# A minibinder against a DUF6876 family protein

Our target is a DUF6876 family protein from Weeksellaceae, possibly a single domain of it.

Target sequence: MTIHLTTTLHHFLQCNHAFWIAEFILLMQSKPEVIAEPFQVWKFLRLPNSLFQIKLEDGNRNIIIIHHKHWEVPSIYECEIWFENNVLYLPHER

Starting binder, a 90-residue minibinder: SSLDTVAALISQDDDDPLSALNGGTEEDFVRFLMLVISKVERILSENSGKFPKKDLKEFLKTLKDARKKLEKDPSEKTMREVMSVLADFY

In silico complex, binder last:
């Protein structure tokens, strides 16, 4: 089981103190419904009332996972990260 | 829950434990766990005062149990079980 980060994503996560995102995506590959998706669109969004939404979509706008957690001051407010072929990267890199 | 904040706090450290995953093996994942354990132990030892230490100690215990389980049975099944448990802390 392997996850590689592009240099651009690594720098982005480092600057935002957000390596937990890559760690979380790695750990979530243990779930059958996640690893079954060959192209994964991960969306992270701060919502009102200290909620933080984590969403996994396939490339066709279908929601595979939606998860909310409590986080008063998140290190990052919004990002979208793609995962395919064991590589994590930012959408604008393609 | 307070468990969600544990993952956020350990991730504010600039160390990247994913650097241990060179080959994607069970051995590499054990190294990943050792790096996260070291990070949590460092945070606990720095006596920062304001963070809920109980939640970090629970996470630390879970990490150490996961490491031991995977060292005893380095199988893909065990690795997936450990990863699934740890995902709930993030």
């Amino acid at each position: 089981m392997t996850i590689h980060l592009t240099t651009t994503l690594h720098h982005f996560l480092q600057c935002n103190h957000a390596f937990w995102i890559a760690e979380f995506i790695l750990l979530m590959q243990s779930k059958p419904e996640v690893i079954a998706e060959p192209f994964q669109v991960w969306k992270f969004l701060r919502l009102p009332n200290s909620l933080f939404q984590i969403k996994l979509e396939d490339g066709n706008r279908n929601i595979i996972i939606i998860h909310h957690k409590h986080w008063e001051v998140p290190s990052i407010y919004e990002c979208e990260i793609w995962f395919e072929n064991n590589v994590l990267y930012l959408p604008h890199e393609r | 829950s307070s468990l969600d904040t544990v993952a956020a706090l350990i991730s504010q450290d600039d160390d990247d434990p994913l650097s241990a995953l060179n080959g994607g093996t069970e051995e590499d994942f054990v190294r990943f766990l050792m790096l996260v354990i070291s990070k949590v132990e460092r945070i606990l030892s720095e006596n920062s005062g304001k963070f809920p230490k109980k939640d970090l100690k629970e996470f630390l215990k879970t990490l150490k149990d996961a490491r031991k389980k995977l060292e005893k049975d380095p199988s893909e099944k065990t690795m997936r079980e450990v990863m699934s448990v740890l995902a709930d802390f993030y």

The site centers on a target helix running from Phe19 to Ser30, with exposed hydrophobic side chains around the acidic Glu23. Nearby are the target's N-terminus, His10, His17, Lys69 and Trp71. All the structures and binding effects we will see are computed, and none has been tested experimentally. Each round makes a change to the baseline, our best design so far.

## Helices 1 and 5

We begin with the binder's Ile10 to Val, which scores level with the baseline. Neither side chain keeps contact with the target. Binder Ser11 gains a hydrogen bond to target Glu23, without apparent benefit, so we keep Ile.

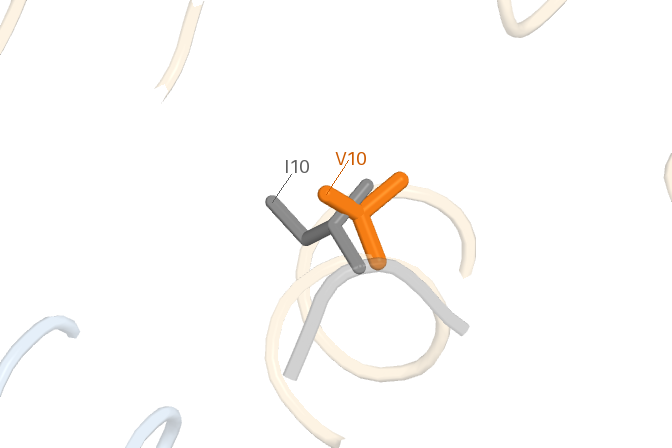
Ile10 to Val, with the old side chain gray and the new one orange; target residues, blue in these close-ups, are too distant to appear. In every panel, a dashed line is a polar contact in that particular model; the text counts only contacts that most of the models share.

Glu76 to Lys also leaves predicted binding about the same. The charge reverses at a position that does not engage the target, though binder Arg80 now rests against target Ser30. Glu stays.

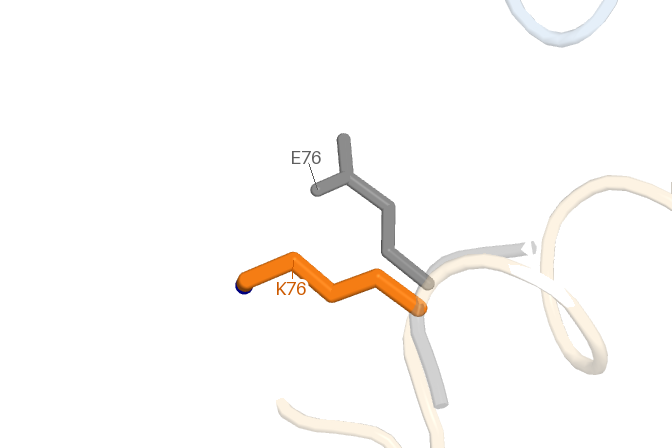
Glu76 to Lys, with no target residue close enough to draw.

Next, Met83 to Phe is predicted to bind worse. The methionine lies among target Met1, Leu26, Leu27 and Ser30; the ring keeps all but Ser30. Binder Gly24 also loses its backbone hydrogen bond to target Met1. A flexible chain probably fits here more easily than a rigid ring, and we retain Met.

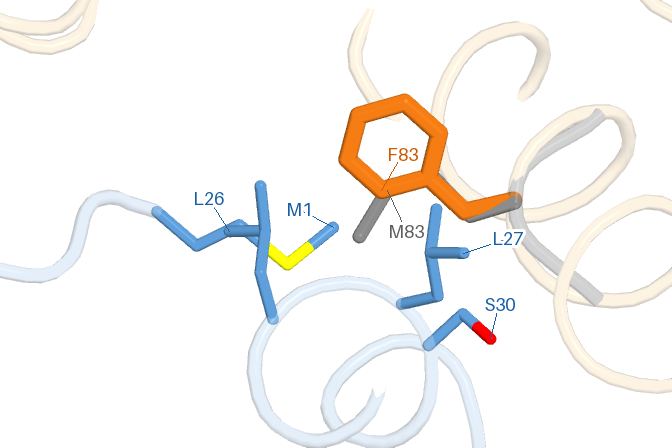
Met83 to Phe, with target Met1, Leu26, Leu27 and Ser30.

A turn further along, Ala87 to Trp scores below the baseline. Alanine touches target Leu27, and tryptophan adds Met28, Lys31 and His67. But binder Ser84 loses its backbone hydrogen bond to target Ser30, so the extra bulk may disturb how the helix sits. Ala stays.

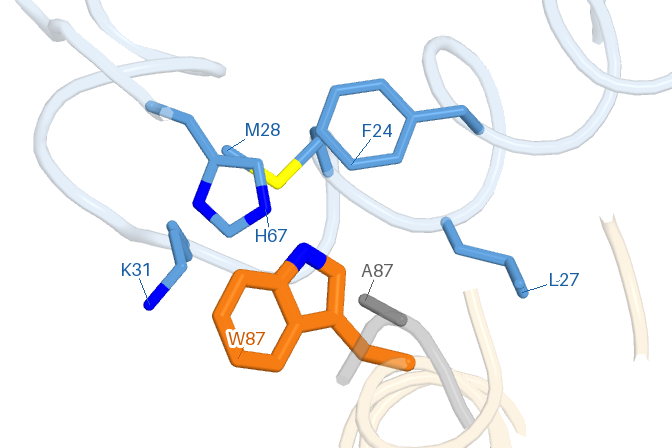
Ala87 to Trp, with target Phe24, Leu27, Met28, Lys31 and His67.

## The hydrophobic center

With Leu18 to Arg, the design is predicted to bind far worse. Leucine, in binder helix 2, covers target Ala22 and Glu23. Arginine leaves both for target His10 and forms no salt bridge with the glutamate. This spot seems to suit a nonpolar group better than a long, charged one, and we discard the change.

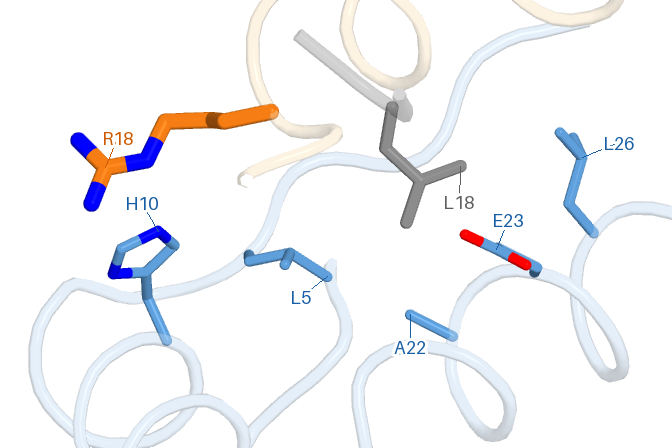
Leu18 to Arg, with target Leu5, His10, Ala22, Glu23 and Leu26.

Leu86 to Phe scores far below the baseline and is dropped. The leucine sits against target Leu27. With phenylalanine, the binder cannot be placed reliably, so we have no new contacts to interpret. Crowding is a possible cause, but only a guess.

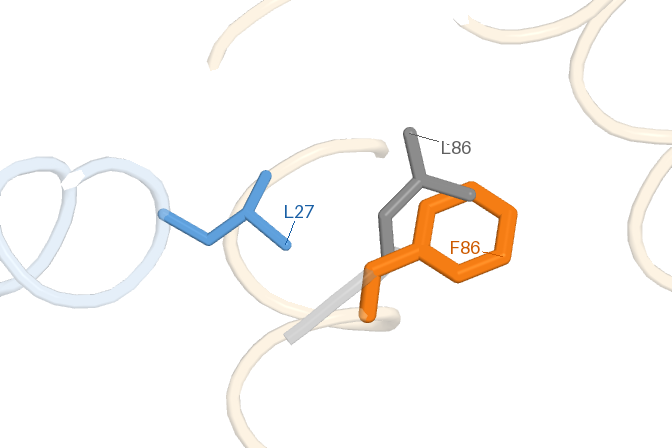
Leu86 to Phe, with target Leu27.

## Around the rim

Arg80 to Tyr makes little difference to predicted binding. Arginine only grazes target Ser30, and tyrosine settles against it. Fuller contact with this small polar residue apparently earns little, so Arg remains.

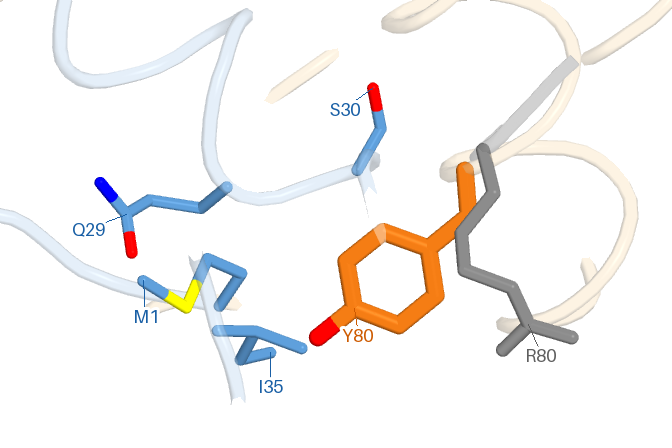
Arg80 to Tyr, with target Met1, Gln29, Ser30 and Ile35.

In the loop after helix 1, Asp15 to Lys scores alongside the baseline. Either residue merely brushes target Phe19, which may explain why the charge hardly matters. We keep Asp.

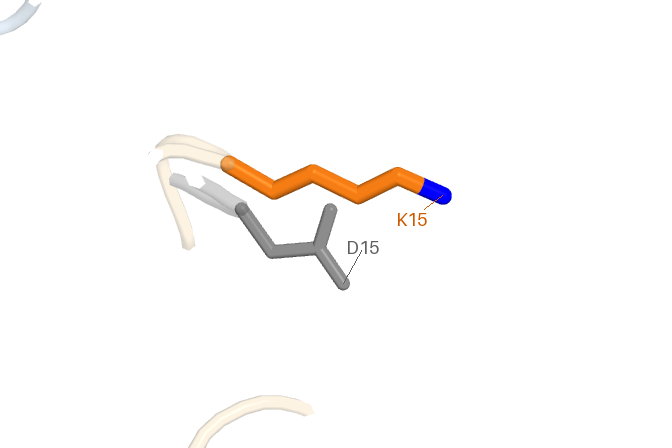
Asp15 to Lys, with no target residue close enough to draw.

For Ser84 to Thr, predicted binding is essentially unchanged. Both hydrogen-bond through their backbone to target Ser30, while the side-chain bond moves from target Lys31 to Ser30. This looks like an even trade between hydroxyl groups, and Ser stays.

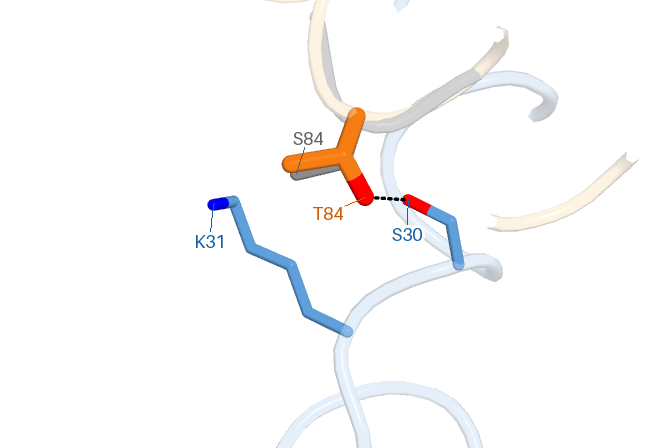
Ser84 to Thr, with target Ser30 and Lys31.

Asp16 to Tyr is predicted to bind far worse. The aspartate hydrogen-bonds to target His10 and lies against Phe19. Tyrosine gives up both and bonds to target Glu23, which loses its contact with binder Pro17. The new bond seems a poor substitute for pairing a carboxylate with histidine, so we keep Asp.

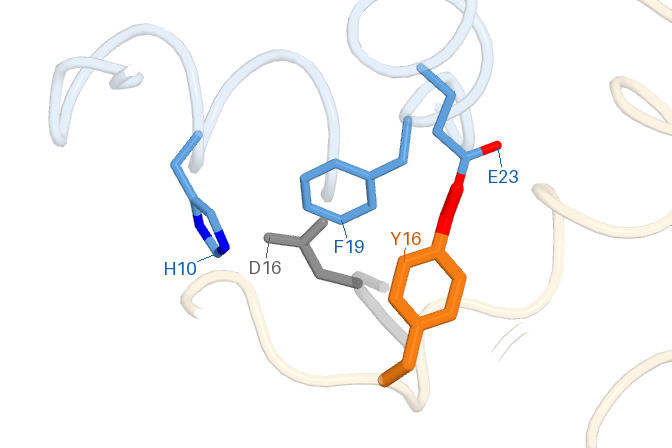
Asp16 to Tyr, with target His10, Phe19 and Glu23.

Gly23 to Ser scores on a par with the baseline. This loop glycine skims target Thr2, and serine has no lasting contact, so little appears to be at stake. Gly remains.

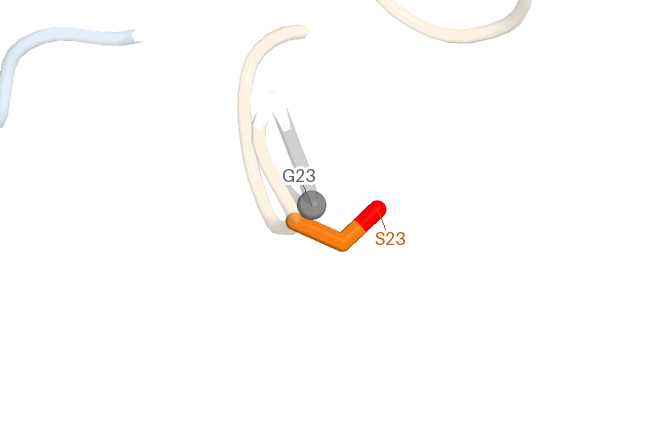
Gly23 to Ser, with no target residue close enough to draw.

## Beside the target's N-terminus

Leu18 to Val is predicted to bind better. Valine keeps the contacts with target Ala22 and Glu23 and adds Ile3. New hydrogen bonds join binder Ser11 to the backbone of target His17, and the backbone of binder Leu21 to target Thr2. Unlike arginine, valine stays nonpolar, and its shorter reach may let the surfaces settle closer. Val18 enters the baseline.

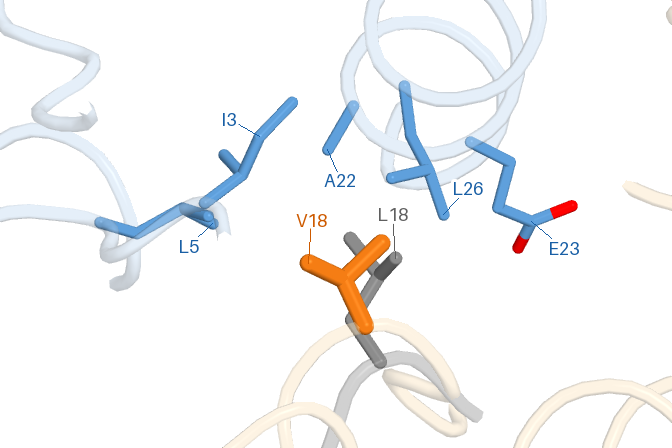
Leu18 to Val, with target Ile3, Leu5, Ala22, Glu23 and Leu26.

Phe32 to Arg, in helix 3, scores about the same as this new baseline. The ring lies against target Glu23 and Leu26, whereas arginine hydrogen-bonds to the backbone of target Ile3. The binder also repositions, and its Glu26 bonds to the backbone of target Met1. Gains and losses may cancel, and we keep Phe.

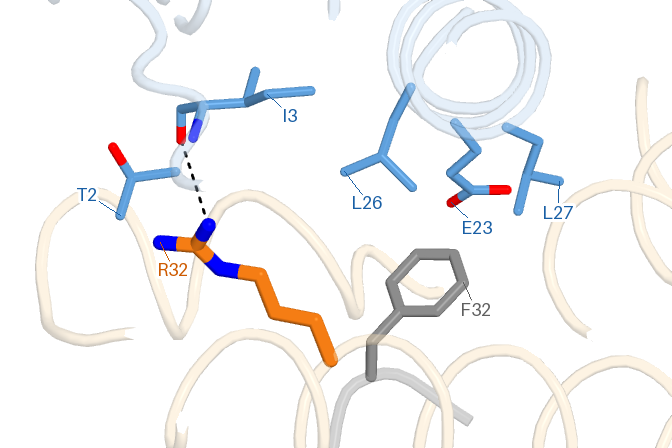
Phe32 to Arg, with target Thr2, Ile3, Glu23, Leu26 and Leu27.

## Trp20 and the neighboring histidines

Ala7 to Leu scores far below the baseline. In helix 1, the alanine touches target Trp20 and Trp71, while leucine holds only Trp71. Binder Ala8 and Ile10 lose their tryptophan contacts, and Ser11 loses its bond to target His17. The larger side chain probably pushes the helix out of place, so Ala stays.

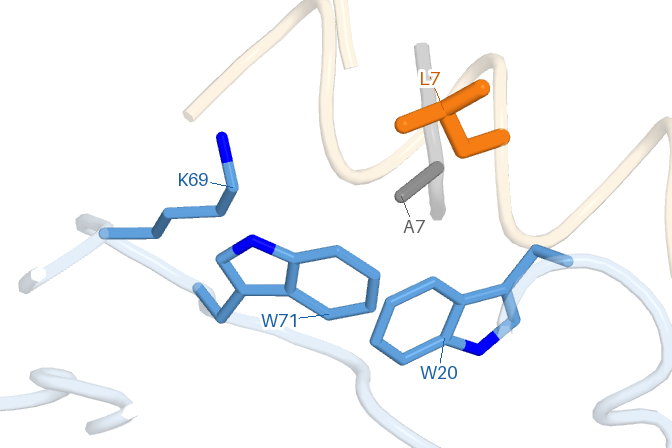
Ala7 to Leu, with target Trp20, Lys69 and Trp71.

Back in the loop, Asp16 to Ile is predicted to bind worse. Isoleucine cannot hydrogen-bond to target His10, leaves Phe19 and only grazes Glu23. The disruption extends to binder Pro17, which loses target Glu23, and Val18, which loses Ile3 and Ala22. We keep Asp.

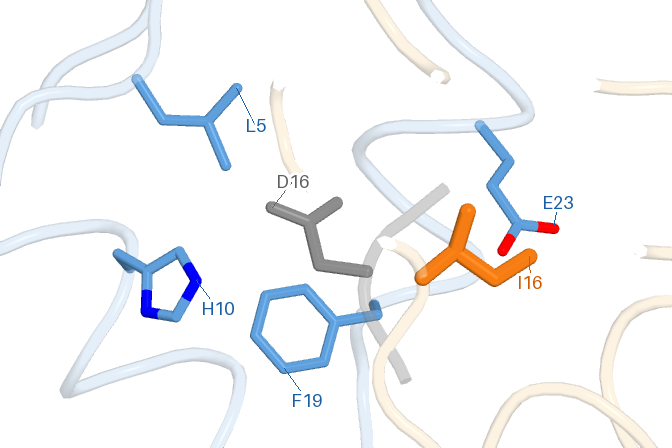
Asp16 to Ile, with target Leu5, His10, Phe19 and Glu23.

Asp16 to Leu scores far below the baseline and is also set aside. Leucine does retain target Phe19 and adds Glu23. Yet, like tyrosine and isoleucine, it loses the bond to target His10 and the contact between binder Pro17 and target Glu23. Together they suggest that aspartate anchors this loop in a way nonpolar contact cannot.

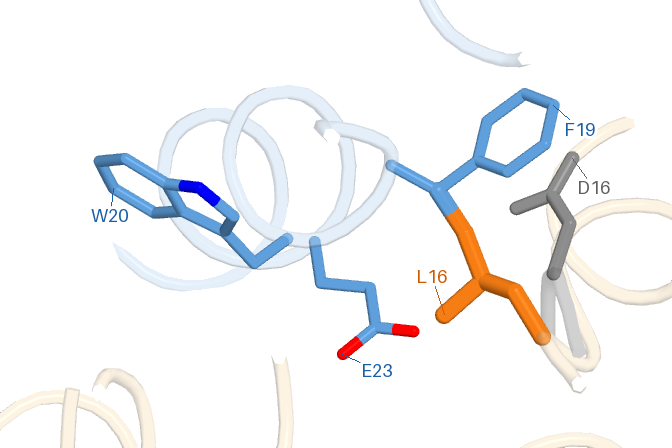
Asp16 to Leu, with the old binder overlaid on the new pose beside target Phe19, Trp20 and Glu23.

## Helix 4 and the seating of helix 1

Ala66 to Leu scores above the baseline. Neither residue, in helix 4, has a persistent contact with the target, but the binder adopts a different position. Its Ser11 now lies against target Trp20 and Trp71, and Gln12 hydrogen-bonds to the backbone of target Val73, while binder Ala7, Ala8 and Ile10 give up tryptophan contacts. Leucine may alter packing within the binder, though the contacts do not establish a cause. We carry Leu66 forward with Val18.

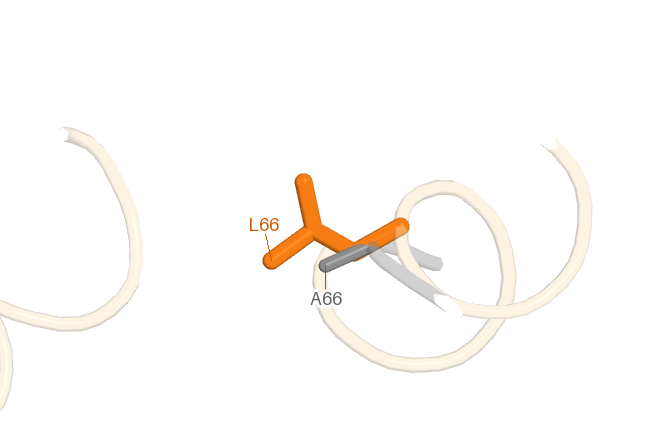
Ala66 to Leu, with no target residue close enough to draw.

From there, Ser11 to Trp is predicted to bind far worse. Serine fits against target Trp20 and Trp71, with a backbone hydrogen bond to Ser75. Tryptophan touches target Trp20 and Glu23 instead, and the binder moves, separating its Asp14 from target His17 and its Val18 from target Leu5. The ring is probably too large, and we discard it.

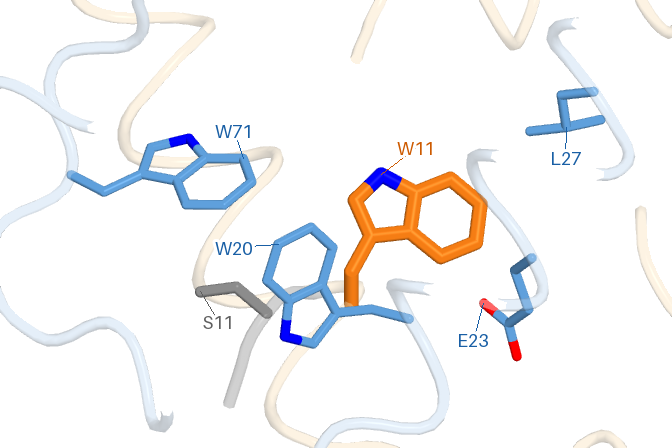
Ser11 to Trp, with target Trp20, Glu23, Leu27 and Trp71.

Ser11 to Val scores even with the baseline. Valine keeps both target tryptophans and adds Val73, though the bond to Ser75 is gone. Binder Gln12 switches its hydrogen bond to the backbone of target Glu72. Small size seems to matter more here than polarity, and Ser stays.

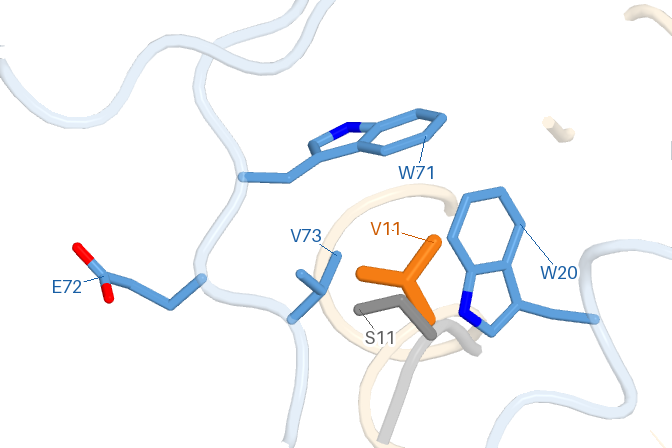
Ser11 to Val, with target Trp20, Trp71, Glu72 and Val73.

## What the target wants

The best design combines Leu18 to Val with Ala66 to Leu. It is predicted to bind far better than the start, with a confidently modeled interface.

Final sequence: SSLDTVAALISQDDDDPVSALNGGTEEDFVRFLMLVISKVERILSENSGKFPKKDLKEFLKTLKDLRKKLEKDPSEKTMREVMSVLADFY

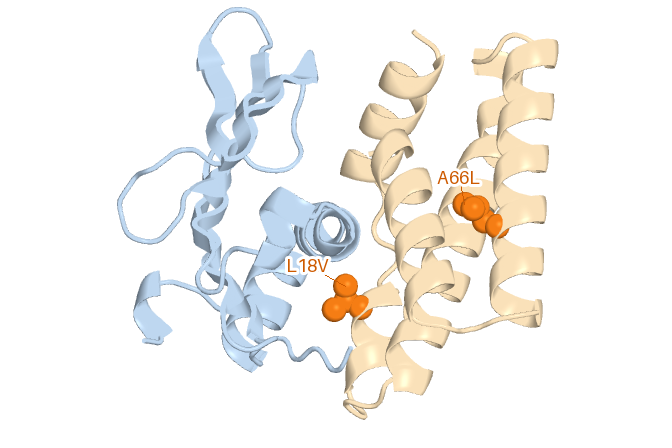
The final complex, with the target pale blue, the binder pale orange and the side chains that differ from the start as orange spheres.

The predictions favor a close, nonpolar fit around target Leu27, supplied by binder Met83, Leu86 and Ala87; larger aromatic replacements fare worse at each. Binder Tyr90, never varied, spans target Trp20, Glu23, Phe24 and Leu27 and hydrogen-bonds to Glu23. In the final model, binder Val18, Leu21 and Phe29 hold the target's hydrophobic N-terminal residues, and position 18 does best with a compact nonpolar side chain.

Among the polar contacts, the predictions favor keeping binder Asp16 paired with target His10. Binder Asp14 bonds to target His17 and binder Lys39 forms a salt bridge with target Glu23, though neither was varied. Helix 1 needs small side chains facing the target's tryptophans: Ser or Val at 11 and, at least in the earlier pose, Ala at 7. Leucine at 66 is favored even without direct contact.

So avoid extra bulk where the helices meet the target, arginine at 18 and hydrophobic replacements for Asp16, and expect little from the peripheral changes we have seen.